# Swaps in a nanobody against a type III effector

The target is a type III effector.

Target sequence: MGLTQEEYLEELRSGARMRFEDLIELIDDDYDYTPASFTNGETENSVDENQGSAKLFCFAAIHQLTQLETLHCFGQYYQDVLSSPKSDSHANIRNFMTYGWEGLKFDSPVLSRK

Starting nanobody, numbered sequentially along the chain: QVQLVESVGGLVQPGDSLRLSCAASGPSFGSLNLAWFRQVPGKEREFVSHISTDGKTNYADSVEGRFTISRDSAKRTVYLQMNTLAPEDTAAYYCAARPGIFVGAEPPEYYFSWGQGTLVTVSS

In silico complex, binder last:
Amino acid sequence: MGLTQEEYLEELRSGARMRFEDLIELIDDDYDYTPASFTNGETENSVDENQGSAKLFCFAAIHQLTQLETLHCFGQYYQDVLSSPKSDSHANIRNFMTYGWEGLKFDSPVLSRK
Amino acid sequence: QVQLVESVGGLVQPGDSLRLSCAASGPSFGSLNLAWFRQVPGKEREFVSHISTDGKTNYADSVEGRFTISRDSAKRTVYLQMNTLAPEDTAAYYCAARPGIFVGAEPPEYYFSWGQGTLVTVSS
């Protein structure tokens, strides 16, 4: 049993260190999920790829989070990206850092509220 | 989450015009796709009009040429100008919003936020 949506958003906006898995648990508890393909900057993601990122981006869009708030939702993986600037790991995080919301397009809704 | 509030509708005569507005609250009006739907009691909600984040519009065939959707970012408001109203336009009108990153406009299940609805009655 994880944080409620309101508790999660409050901690996120206070600048707390977030954990990716806590958000995914919250999303899975509160939303019905449908896999979707999506474009993120220069990456293309099939319905079988990076669906944790799909859930996160959809949640962030629904709640109108800023680019920076959304990056913080990636939690420890965003911190990995910041500490490894020359790596090509975590392509969806790196592309979202570069292209922001304007580079993101989904072919269908990913989440719907239970 | 975005909250939407429609203006008061009205009772009008056939041929009249009426303008609906819908005020949006939330951090980023510019990232929303916005739409109007309408519903006659006992029927499904019907798509009326949509305006994307970049201002592109589309309309149901039944209203094209008579209705105009627009948005005003400074006022955080979407409008529906309804001209040449007819009795078949009588319905509850709802504004709706969804994030602009999603494709598609007409299925009501694509929208996450809805206004409370406002009644427009065109006398017969």

All structures and outcomes here are computed predictions rather than measurements, and real binding may differ.

## V103L/F112Y

Q: What does V103L/F112Y do in the binder's CDR3?

A: It gives a predicted gain and becomes the parent. L103 keeps valine's backbone hydrogen bond with target F106 and now also packs against it. Y112 still rests on target I62 and L111, while its hydroxyl adds a hydrogen bond to the L111 backbone. Binder P99 also reaches target I62. Either swap could be responsible.

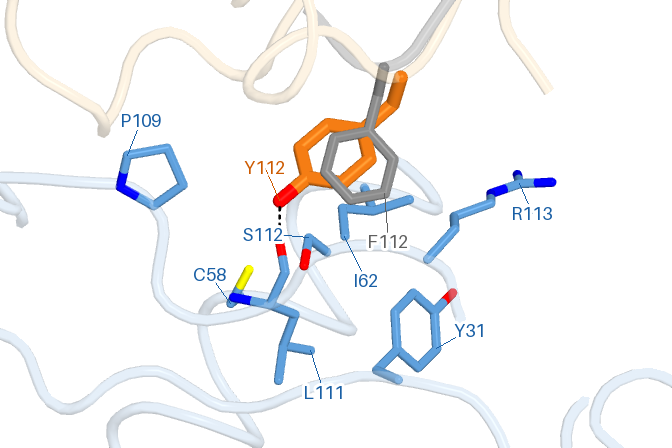
F112Y, with the old side chain gray, the new one orange, and target residues including I62 and L111 blue. Dashes in these pictures mark polar contacts in a single prediction; a bond that most other predictions lack is treated as absent in the text.

## S31T/G104A

Q: How does S31T/G104A fare, adding a methyl group each to CDR1 and CDR3?

A: The result is a predicted loss. In the parent, binder S31 hydrogen-bonds to target Q64, and G104 has no stable contact. The variant cannot be placed reliably on the target, so the cause is unclear.

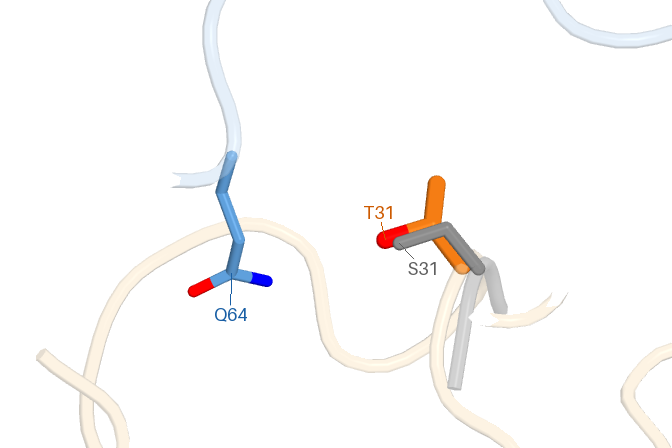
S31T beside target Q64.

## G104A/Y110W

Q: What follows from enlarging two CDR3 residues with G104A/Y110W?

A: A predicted loss follows, and the parent stays. Binder Y110 lay against target P109, but the variant's binding geometry is uncertain. G104A is common to this loss and the previous one, though neither isolates it.

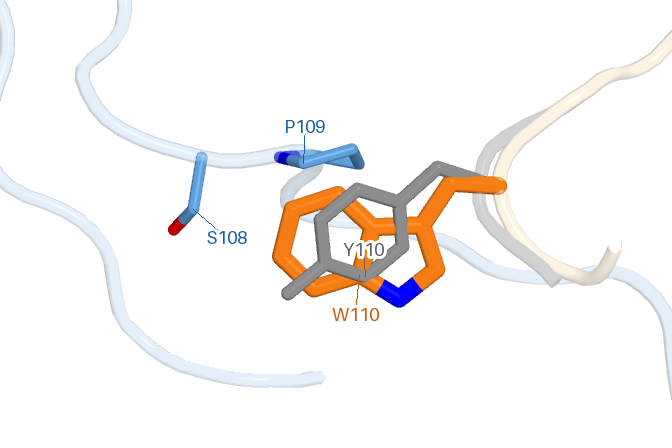
Y110W with target S108 and P109.

## L103Y/Y110R

Q: How does CDR3 respond to L103Y/Y110R?

A: With a large predicted loss, and no dependable model of the complex. In the parent, L103 packs against target F106 and Y110 against target P109. A bulkier ring at the first site or a charge at the second may disturb that packing.

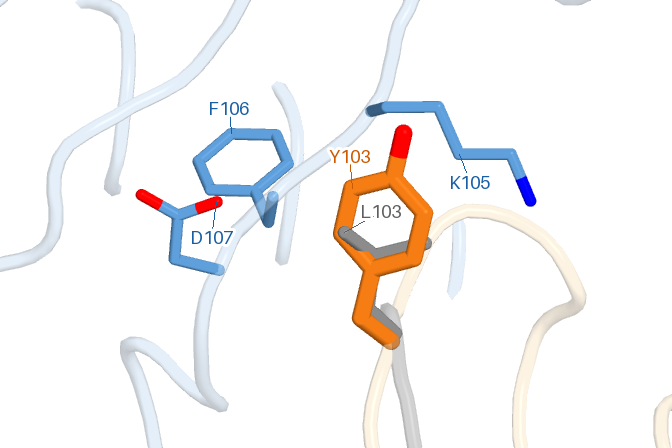
L103Y with target K105, F106 and D107.

## R98Q/Y110W

Q: What is the effect of R98Q/Y110W in CDR3?

A: A predicted gain, and both swaps are kept. W110 covers target S108 as well as P109, plausibly because its ring system is broader than tyrosine's. Binder position 98 makes no lasting contact before or after, although removing its charge could matter indirectly.

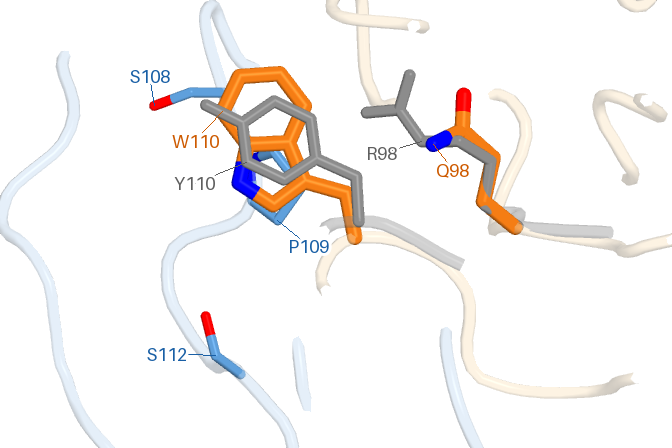
R98Q/Y110W with target S108, P109 and S112.

## S31T/G104A on the W110 parent

Q: What does S31T/G104A do on this parent?

A: It again brings a predicted loss. T31 only grazes target Q64, to which serine made a hydrogen bond, and A104, like glycine, hardly reaches target D107. The missing bond is a plausible cause.

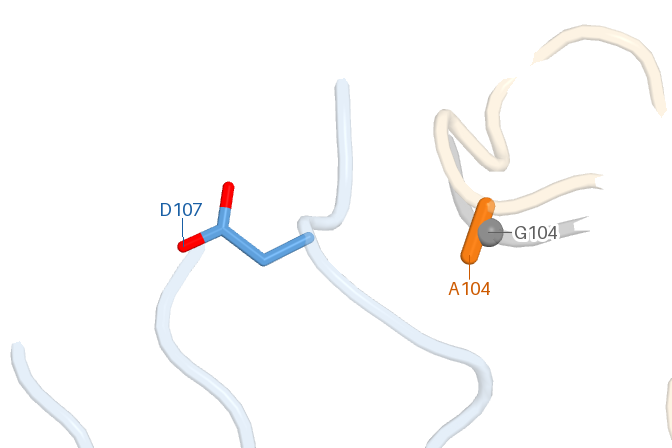
G104A beside target D107.

## G30D/G104A/A105Y/E106G

Q: How does G30D/G104A/A105Y/E106G, spanning CDR1 and CDR3, compare with the parent?

A: It yields a predicted gain and replaces the parent. A104 now forms a backbone-to-backbone hydrogen bond with target D107 and packs against target S108. The backbone of binder G100 also bonds to target K105.

Binder positions 30, 105 and 106 have no stable contacts in either design. Since alanine did not make its new contacts in the previous variant, the neighbouring swaps may reshape the loop to bring it closer.

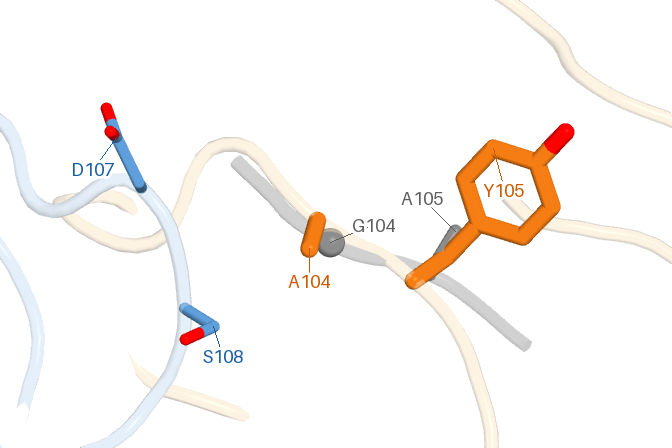
G104A/A105Y with target D107 and S108.

## F102R/L103Y

Q: What happens when adjacent CDR3 residues change in F102R/L103Y?

A: There is a large predicted loss, with no reliable placement. Binder F102 sat against target C58, F106 and P109, a nonpolar patch that probably suits arginine poorly. L103 lay along target K105 to D107, and tyrosine there has now appeared in two large losses, so it may share the blame.

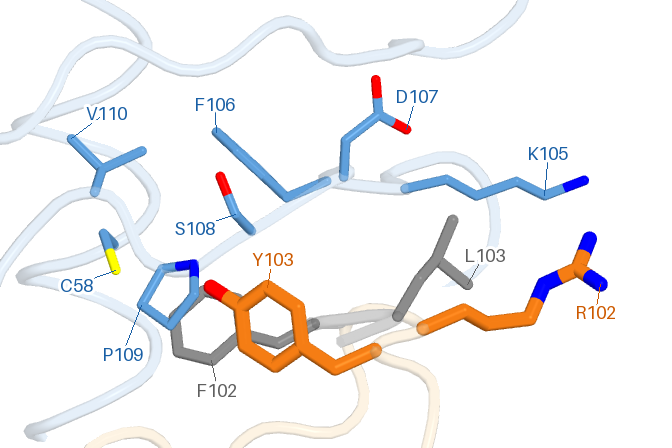
F102R/L103Y with target C58 and K105 through V110.

## S28L/Y112M

Q: What comes of S28L/Y112M, which puts flexible nonpolar side chains in CDR1 and CDR3?

A: A predicted loss. L28 packs against target Q64 in place of a backbone hydrogen bond. M112 touches target I62 and Q64 but gives up L111 and R113, and it lacks the hydroxyl that bonded to the L111 backbone. Binder S31 also loses its bond to target Q64, while binder L103 and W110 lose target K105 and S108 respectively, suggesting a wider loosening.

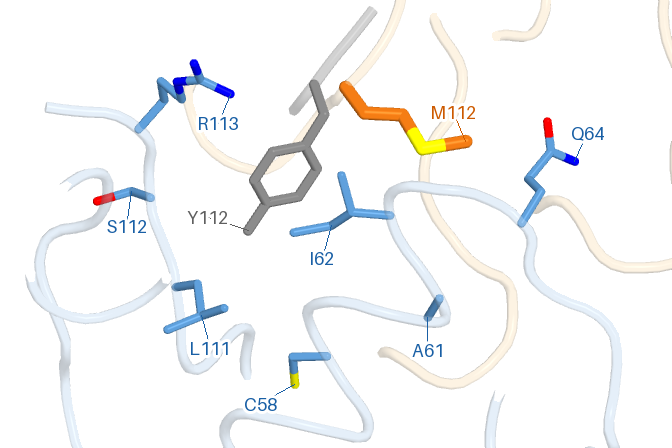
Y112M with target residues including I62, Q64, L111 and R113.

## P107R/E109S

Q: Where does a more positive CDR3, from P107R/E109S, lead?

A: To a predicted gain, so both swaps carry forward. Binder position 107 has no stable contact either way. E109 skimmed target S112 and R113, S109 skims target L111 and S112, and binder L103 loses its packing against target K105. These contacts do not explain the gain.

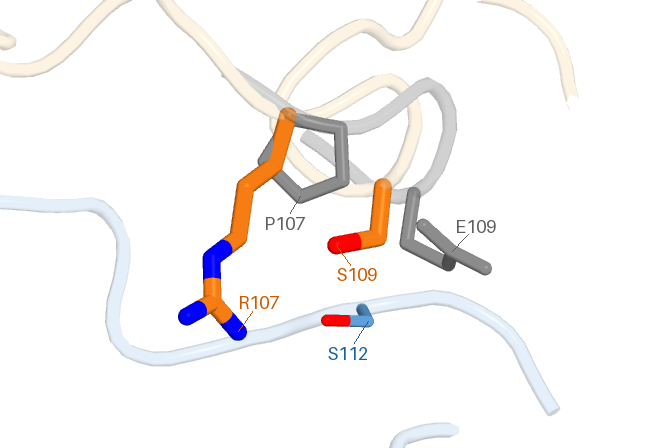
P107R/E109S with target S112.

## A104N/Y112R

Q: How do the polar CDR3 swaps A104N/Y112R fare?

A: They produce a large predicted loss, and the complex cannot be modelled with confidence. In the parent, A104 lies close against target D107 and S108, while Y112 meets target I62 and the L111 backbone. Asparagine may crowd the first site, and arginine may be a poor substitute for a ring beside isoleucine.

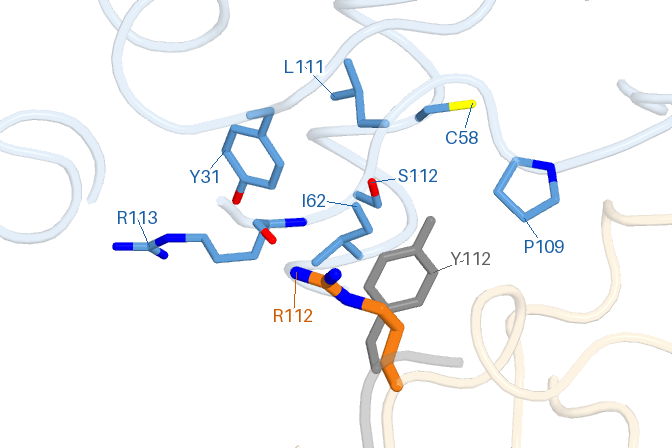
Y112R with target residues including I62, L111 and R113.

## P99R/F102Y/S109R/W110I

Q: What does P99R/F102Y/S109R/W110I, all within CDR3, do to the design?

A: It causes a large predicted loss and leaves the binding geometry unresolved. Three packing residues change together: P99 on target A61, F102 on the patch around target F106, and W110 on target S108 and P109. Added polarity or a smaller side chain could undermine those contacts, but no swap can be singled out.

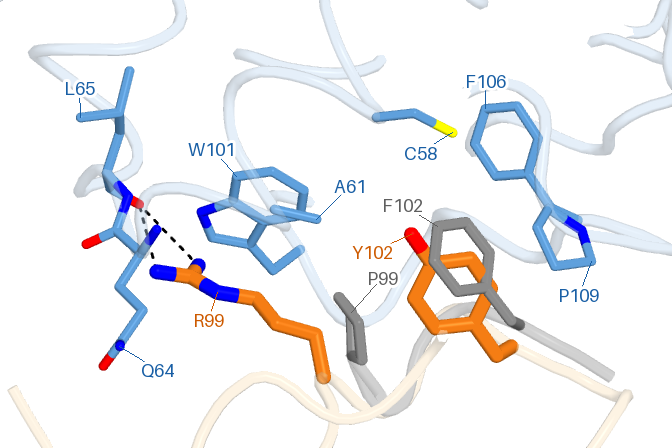
P99R/F102Y with target residues including C58, A61, F106 and P109.

## S28I/L103N

Q: What if S28I/L103N makes CDR1 less polar and CDR3 more so?

A: The outcome is a predicted loss. Binder position 28 only brushes target Q64 in both designs. N103 keeps leucine's contacts with target F106 and D107 and even adds a hydrogen bond to the F106 backbone. The contacts do not account for the loss, though stripping water from an amide may cost more than the bond returns.

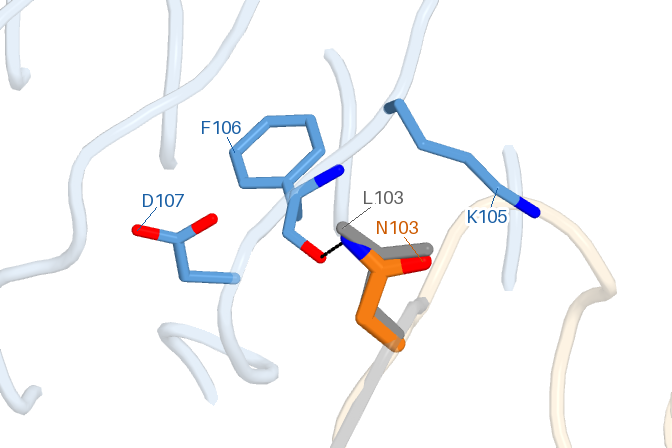
L103N with target K105, F106 and D107.

## L103V/A104G/W110Y/Y112F

Q: What results when L103V/A104G/W110Y/Y112F restores four starting CDR3 residues?

A: A large predicted loss. V103 contacts the same residues as leucine, but G104 loses the bond to target D107, and both G104 and Y110 let go of target S108. F112 touches target Y31, I62 and L111 through R113, yet lacks the bond to the L111 backbone. Its wider packing apparently cannot offset the combined losses.

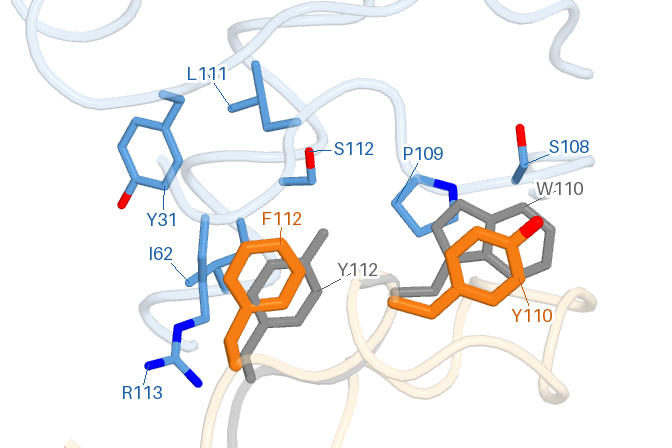
W110Y/Y112F with target residues including I62, S108, P109 and L111.

## F102W/L103S/A104N/S109K

Q: How does the CDR3 variant F102W/L103S/A104N/S109K compare?

A: It shows a large predicted loss, with no trustworthy fit to the target. In the parent, binder residues 102 to 104 run along target F106 to P109, whereas S109 makes only glancing contact. Tryptophan and asparagine may be too large for that stretch, and serine offers less nonpolar surface than leucine.

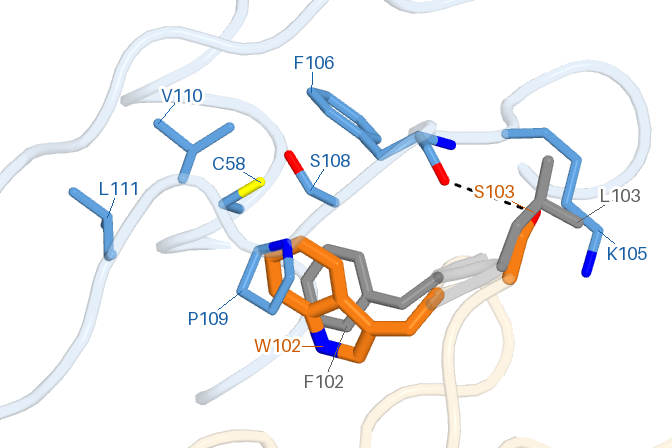
F102W/L103S with target residues including C58, F106 and P109.

## L103G/Y112F

Q: What does trimming two CDR3 side chains with L103G/Y112F do?

A: It leads to a predicted loss. G103 keeps the backbone bond to target F106 but has no side chain to pack. F112 meets target Y31, I62, S112 and R113 without bonding to L111. Binder S109 gains a backbone bond with target R113, but F102 loses target F106, A104 its bond to target D107, and W110 target S108. A more flexible loop could explain these scattered changes.

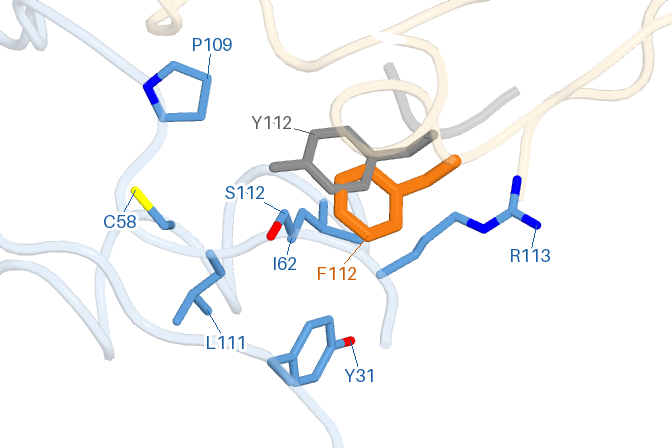
Y112F with target residues including Y31, I62, S112 and R113.

## The resulting design

The best design is the parent established by P107R/E109S. It carries G30D/R98Q/V103L/G104A/A105Y/E106G/P107R/E109S/Y110W/F112Y and shows a large predicted gain over the start, with a confidently modelled interface.

Final sequence: QVQLVESVGGLVQPGDSLRLSCAASGPSFDSLNLAWFRQVPGKEREFVSHISTDGKTNYADSVEGRFTISRDSAKRTVYLQMNTLAPEDTAAYYCAAQPGIFLAYGRPSWYYSWGQGTLVTVSS

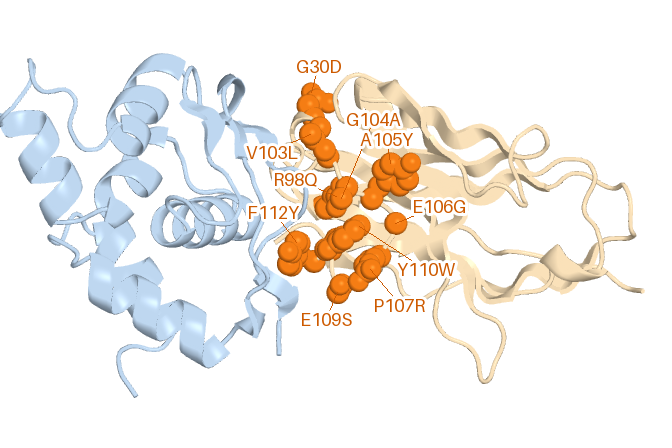
The final complex, with the target pale blue, the binder pale orange, and side chains that differ from the start as orange spheres.

## What this target wants from a binder

The predictions favor a CDR3 whose backbone pairs with a target strand and the loop after it: binder G100 bonds to target K105, I101 and L103 to target F106, and A104 to target D107. Nonpolar side chains support this pairing. Binder P99 rests on the target helix at A61, I101 on target A61, W101, L104 and F106, and F102 on target C58, F106 and P109. From CDR1, P27 meets target Q64.

In the binder, the favored combination has leucine at 103, a broad tryptophan ring at 110 over target S108 and P109, and tyrosine at 112, which both packs against target I62 and bonds to the L111 backbone. Alanine at binder position 104 joins a predicted gain only alongside G30D/A105Y/E106G.

The predictions argue against arginine at binder positions 99, 102, 110 and 112, replacing F102 with larger rings, tyrosine, glycine or small polar residues at 103, and asparagine at 104. Every swap came with others, so these preferences are inferred from combinations.